# Side-chain swaps in an antibody against an XRE family regulator

Target, an XRE family transcriptional regulator from Bacteroidota, possibly a single domain of it: MLMLNKMDFAERLKELRKRKGISQSELAELIEVHFTQVSRYERGETKPNAEAMTKLAKALDTTVDYLMNGTADDVVQDAGLEKELISRFKEVQSLDTEDKKTVLSLMDAYIAKTKIQTLLHAK

Starting antibody Fv: VH: QVQLVQSGSEVKKPGASVKVSCKASGYSFIDSRISWVRQAPGQGLEWMGWIYVKFGFTKYGNNLQGRVTVTTDTSTATAYMEVRSLTSDDTAVYYCARGQLGVPGSVMAVWGQGTLVTVSS VL: DVVMTQSPLSLPVTLGQPASISCRSSQSLVDDDGDTGLNWFQQRPGQSPRRLIYKASNRDSGVPDRFSGSGSGTTFTLKISRVEAEDVGIYYCMQNIQLPYTFGQGTKVEIK

The site was mostly helical. It ran from a basic patch at K14, R17 and K18, through a loop at G21 and I22, to a helix bearing Q24, S25, E26, E29 and L30. Nearby lay E32, H34, F35, S39 and E42, with K58, A59 and D61 further along the chain. In the starting model, the heavy chain gathered around E29 and L30, while the light chain reached from the basic patch to F35.

We will mark antibody residues H: for heavy and L: for light, numbered sequentially along each chain, and leave target residues unprefixed. Each candidate was built from, and compared with, the incumbent, the best design up to that point. Every structure and binding effect here is a computed estimate that experiments would have to confirm.

## H:L101E and H:G102S

We begin in CDR-H3, where H:L101E with H:G102S was predicted to be harmful. The leucine had only grazed L30, and the glycine had brushed K20, G21 and I22. The candidate had no reliable pose, so its contacts were unknown. A carboxylate beside greasy L30, or reduced backbone freedom at the glycine, might have been responsible. The starting design remained the incumbent.

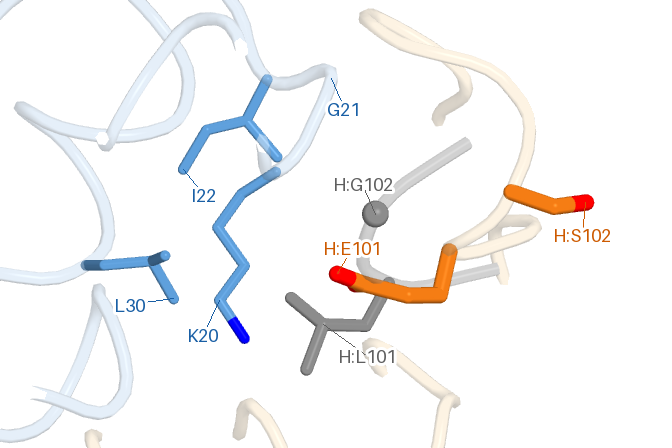
H:L101E and H:G102S near K20, G21, I22 and L30, with old side chains in gray, new ones in orange and target residues in blue. Dashes in these pictures mark polar contacts in a single prediction; the description keeps to bonds found in a majority of the models.

## H:K59E and H:L101I

The candidate carrying H:K59E and H:L101I ranked lower and was dropped. H:K59, in CDR-H2, had rested against E32, so glutamate risked bringing like charges together. Isoleucine kept H:101 hydrophobic but moved its branch closer to the backbone. With no dependable model of the complex, neither swap could be singled out.

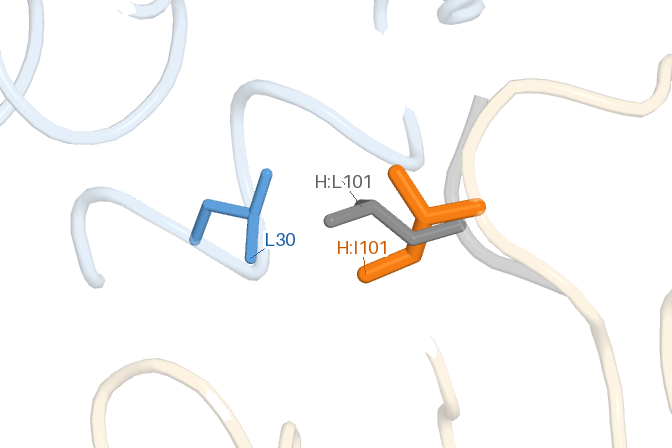
H:L101I beside L30, with the candidate laid onto the incumbent's pose.

## H:Y52L and L:D33E

Together, H:Y52L and L:D33E were expected to hurt, and the incumbent stayed. The CDR-H2 tyrosine had packed against L30, while the CDR-L1 aspartate had formed salt bridges with K14, R17 and K18. This candidate could not be placed with confidence either. Its charge was unchanged, so the longer reach of glutamate or the loss of the tyrosine was the more plausible trouble.

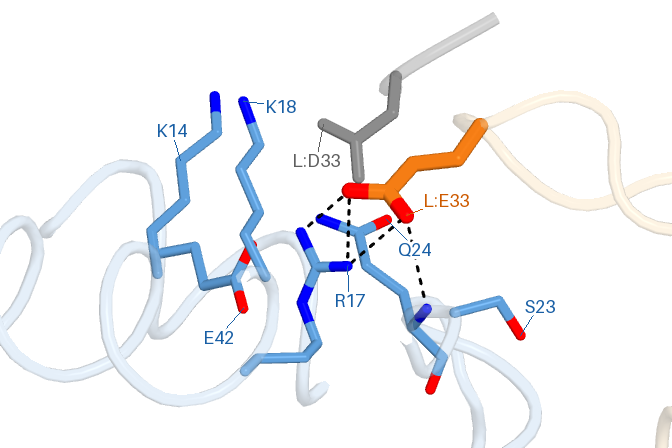
L:D33E among K14, R17, K18, S23, Q24 and E42.

## L:D32S and L:Y101F

Next came L:D32S with L:Y101F, a pair predicted to destabilize the complex. L:D32 had hydrogen-bonded to Q24 and S39 and formed a salt bridge with R43. L:Y101, in CDR-L3, had both leaned on E29 and hydrogen-bonded to it. Serine gave up the charge, and phenylalanine the hydroxyl. No trustworthy pose emerged to show which mattered, and neither swap was kept.

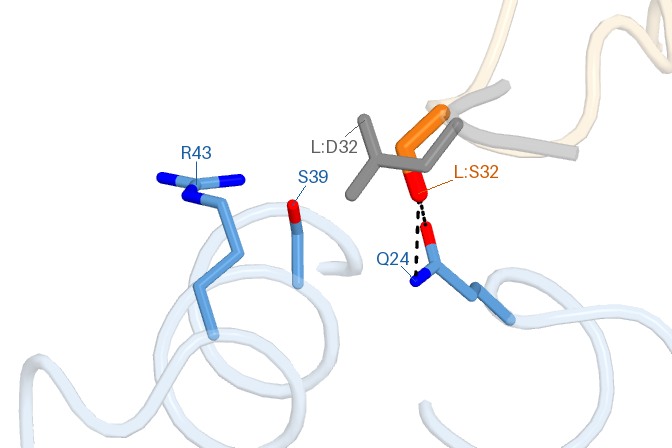
L:D32S with Q24, S39 and R43.

## H:P104Q and L:Y101F

Combining H:P104Q with L:Y101F was predicted to be damaging, leaving the incumbent in place. The CDR-H3 proline had lain against G21, where the lack of a side chain allows a close approach. Glutamine may have loosened that fit, although the pose was too uncertain to tell. The missing hydroxyl beside E29 was again a suspect.

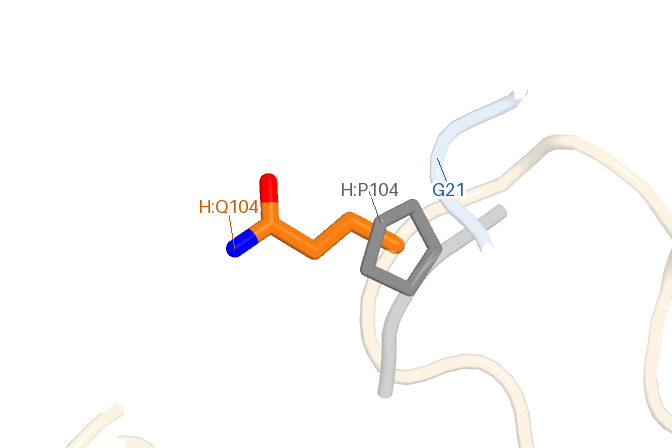
H:P104Q next to G21, with the candidate superimposed on the incumbent's pose.

## H:K54R

On its own, H:K54R was predicted to be harmless, ranking about level with the incumbent. The CDR-H2 lysine had formed a salt bridge with D61, whereas arginine made no lasting contact with the target. That suggested the bridge contributed little. With nothing gained, the lysine stayed.

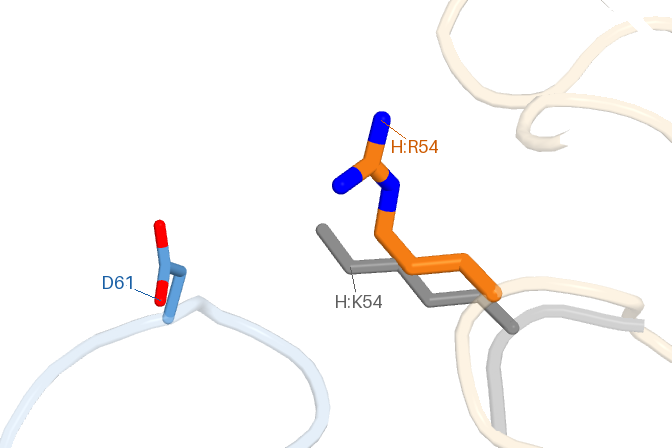
H:K54R and the target's D61.

## L:D32G and L:I97L

The pairing of L:D32G and L:I97L ranked far higher and became the incumbent. Glycine kept the backbone hydrogen bond to Q24 but surrendered the aspartate's side-chain contacts with Q24, S39 and R43. In CDR-L3, leucine did what isoleucine had done, packing against F35 and bonding to S25 through its backbone. Elsewhere, H:L101 settled against I22, and H:K59 left E32.

Why would a design with less polar contact here be favored? Burying a carboxylate costs hydration, and glycine may also have let the loop sit more comfortably. Leucine may simply have fitted F35 better. The contacts did not settle this, so the credit belonged to the pair.

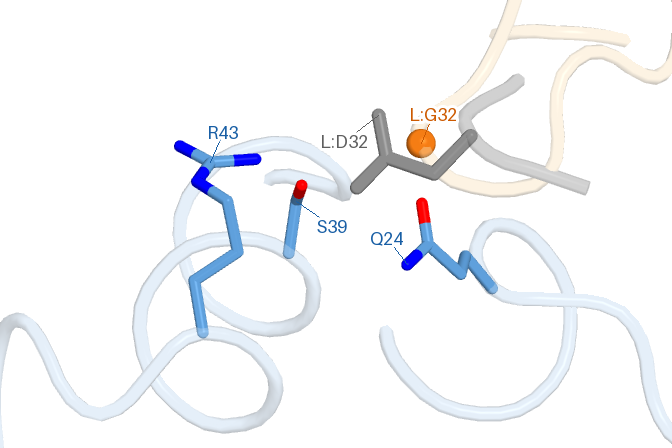
L:D32G alongside Q24, S39 and R43.

## L:D33Y

The single swap L:D33Y was predicted to be very harmful and was rejected. Aspartate had paired with K14, R17 and K18, despite lying near the like charge of E42. With tyrosine, no convincing pose was found. A large neutral ring could not supply those salt bridges and may also have crowded the patch.

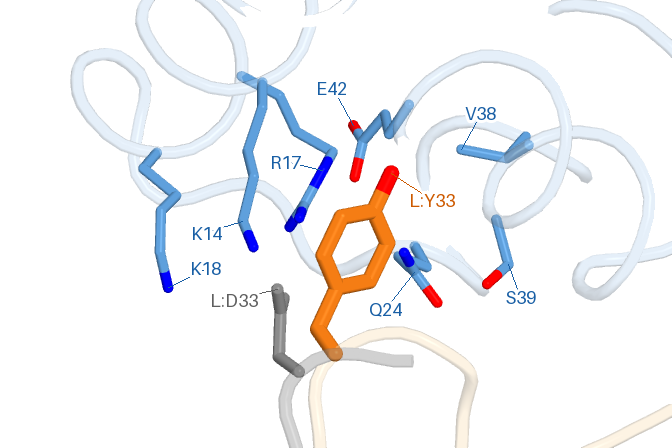
L:D33Y, laid onto the incumbent's pose, among K14, R17, K18, Q24, V38, S39 and E42.

## L:N96S and L:Y101F

In CDR-L3, L:N96S plus L:Y101F ranked far lower, so the incumbent held. The asparagine had made only glancing contact with S25, while the tyrosine had hydrogen-bonded to E29. Once more, a candidate containing L:Y101F lacked a reliable pose. That recurrence pointed toward the hydroxyl, but the swap had always had a partner, and the asparagine might have helped shape the loop.

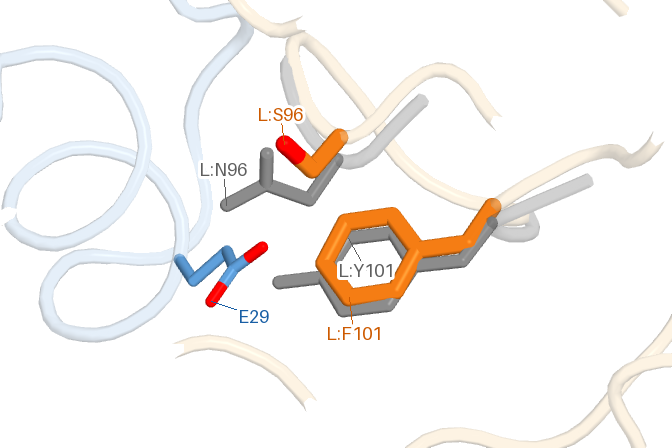
L:Y101F and L:N96S, shown with E29.

## H:F55M and L:L97T

H:F55M and L:L97T, taken together, were expected to hurt considerably and were discarded. The CDR-H2 phenylalanine had spanned L30, K58 and A59, but methionine reached only L30. Threonine preserved both the backbone bond to S25 and the contact with F35. The visible loss was therefore at H:55, where a broad ring seemed to cover the surface better than a flexible chain. Still, the smaller, more polar threonine could have shared the blame.

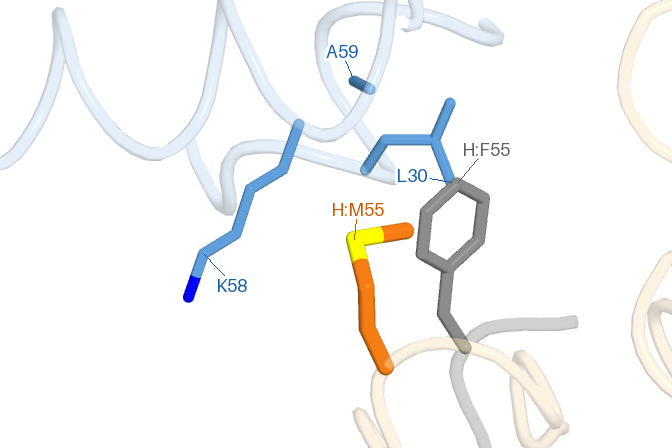
H:F55M with L30, K58 and A59.

## L:D33N

Changing only L:D33N was predicted to destabilize the complex severely, and the aspartate was retained. Its salt bridges to K14, R17 and K18 gave way to a model with no dependable placement. This comparison was especially informative, because asparagine is nearly the same size and shape but neutral. Read alongside the tyrosine result, it implied that negative charge mattered here, outweighing any repulsion from E42.

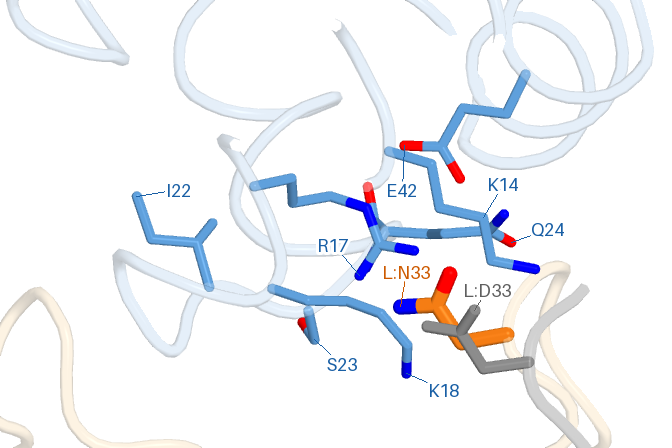
L:D33N, superimposed on the incumbent's pose, near K14, R17, K18, I22, S23, Q24 and E42.

## H:P104R and L:Y101P

The combination of H:P104R and L:Y101P ranked much lower and was set aside. Where proline had packed against G21, arginine now brought a positive charge close to R17. The new proline at L:101 made no stable target contact, abandoning E29.

The disturbance spread. H:R33 lost its salt bridge to E26, L:D33 lost its bridge to K14, and L:D31 came away from F35, although L:Q98 gained contact there. Both charge repulsion and the loss of the tyrosine could have contributed.

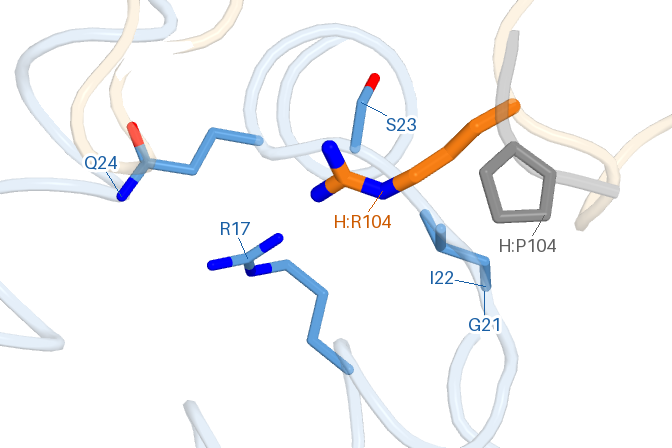
H:P104R near R17, G21, I22, S23 and Q24.

## L:D31V and L:L97N

A candidate with L:D31V and L:L97N was predicted to be highly damaging, and the incumbent stood. Both original residues had packed against F35, with the leucine also bonding to S25 through its backbone. The new pose was unresolved. A polar amide probably suited F35 less well than leucine, though valine might equally have upset CDR-L1.

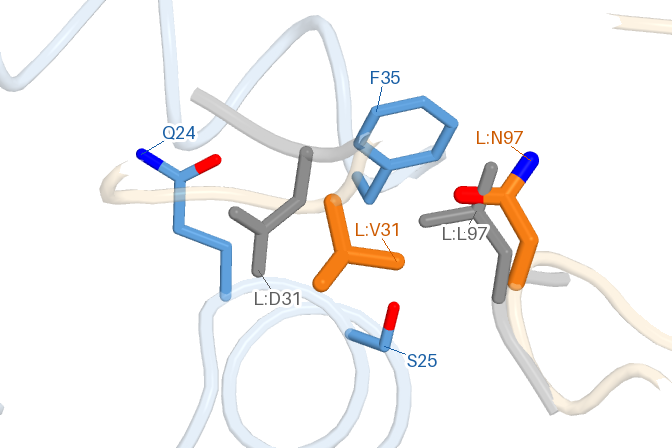
L:D31V and L:L97N, laid onto the incumbent's pose, with Q24, S25 and F35.

## H:R33Q and H:V103I

H:R33Q together with H:V103I was predicted to be helpful, and both were carried into a new incumbent. The CDR-H1 arginine had formed salt bridges with E26 and E29, yet glutamine merely brushed E29. In CDR-H3, isoleucine grazed G21 just as valine had. These contacts did not explain the gain. They did show that the design could give up those salt bridges and still rank higher, at least with this partner swap.

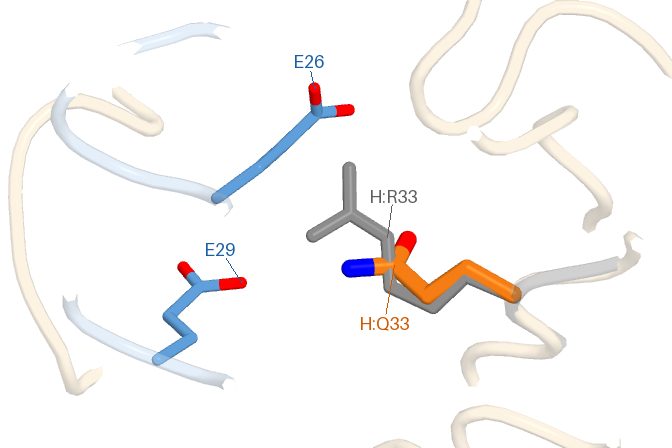
H:R33Q beside E26 and E29.

## H:F57R

The lone swap H:F57R ranked higher and took over as the incumbent. Phenylalanine, in CDR-H2, had packed against L30. Arginine instead lay along E32, formed a salt bridge with it, and hydrogen-bonded to the backbone of E29. Here the gain could be assigned to one residue. A long, positive hydrogen-bond donor apparently suited this acidic edge better than a ring, with other residues still covering L30.

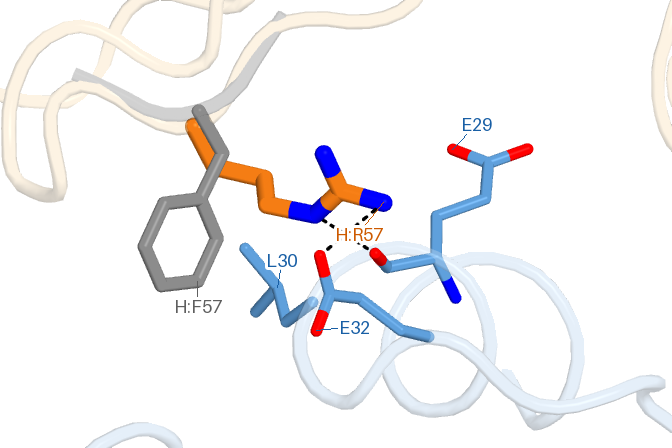
H:F57R with E29, L30 and E32.

## H:G102M and L:D33Q

With H:G102M and L:D33Q, the complex was predicted to be greatly destabilized, so neither was adopted. In the incumbent, the glycine skimmed K20 and G21, and the aspartate bridged to R17 while remaining near E42. The candidate had no credible pose. Neutralizing L:33 fitted the earlier losses there, and methionine may have added bulk where there was little room.

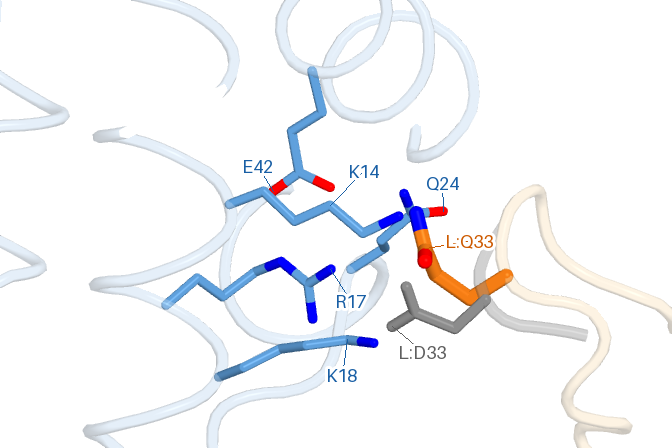
L:D33Q, superimposed on the incumbent's pose, among K14, R17, K18, Q24 and E42.

## H:Y52E and H:R57T

Within CDR-H2, H:Y52E and H:R57T ranked far below the incumbent and were not kept. By then, the tyrosine hydrogen-bonded to E29 and packed against E29 and L30, while the arginine engaged E32 and the E29 backbone. No firm pose was obtained for the candidate. Adding a negative charge and removing a positive one probably made a poor match for this acidic face.

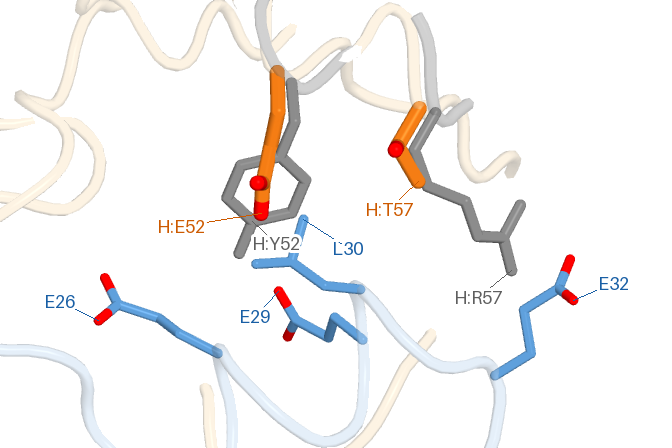
H:Y52E and H:R57T, laid onto the incumbent's pose, near E26, E29, L30 and E32.

## What the predictions favored

The best design carried L:D32G, L:I97L, H:R33Q, H:V103I and H:F57R. It ranked far higher than the start, and its interface was predicted with confidence.

Final sequence: VH: QVQLVQSGSEVKKPGASVKVSCKASGYSFIDSQISWVRQAPGQGLEWMGWIYVKFGRTKYGNNLQGRVTVTTDTSTATAYMEVRSLTSDDTAVYYCARGQLGIPGSVMAVWGQGTLVTVSS VL: DVVMTQSPLSLPVTLGQPASISCRSSQSLVDGDGDTGLNWFQQRPGQSPRRLIYKASNRDSGVPDRFSGSGSGTTFTLKISRVEAEDVGIYYCMQNLQLPYTFGQGTKVEIK

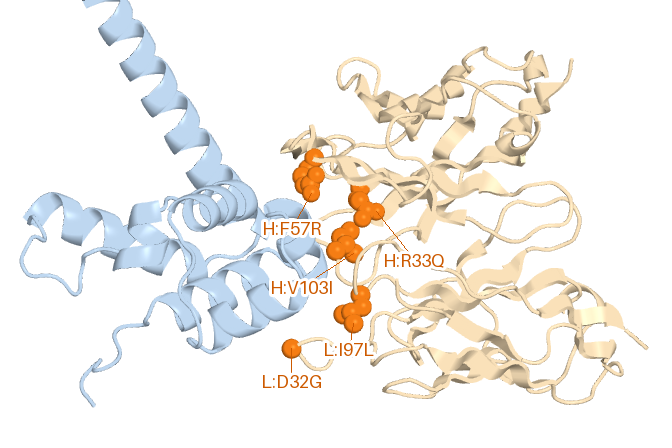
The whole final complex, with the target in pale blue, the antibody in pale orange and side chains that differ from the start as orange spheres.

So what did this target want? The clearest predicted preferences, resting on single swaps, were for aspartate at L:33 facing the basic patch around R17, and for arginine at H:57 facing E32. Salt bridges were not equally valuable, since those from H:K54, H:R33 and L:D32 disappeared in candidates that ranked as well or higher.

Evidence for the rest came from paired swaps and the final model. Around E29 and L30, the predictions favored aromatic side chains: H:W50, H:F55 reaching to K58 and A59, and the hydrogen-bonding tyrosines H:Y52 and L:Y101. They favored leucine at H:101 against I22, E26 and L30, and at L:97 against F35, with L:Q98 bonding to H34. Compact residues suited the close approaches, with glycine at L:32 beside Q24, and H:G102 and H:P104 beside G21.

Above all, the predictions argued against neutralizing L:33. More tentatively, they disfavored positive charge near R17, new negative charge near E29, L30 and E32, a polar residue at L:97, and giving up the tyrosines that engaged E29.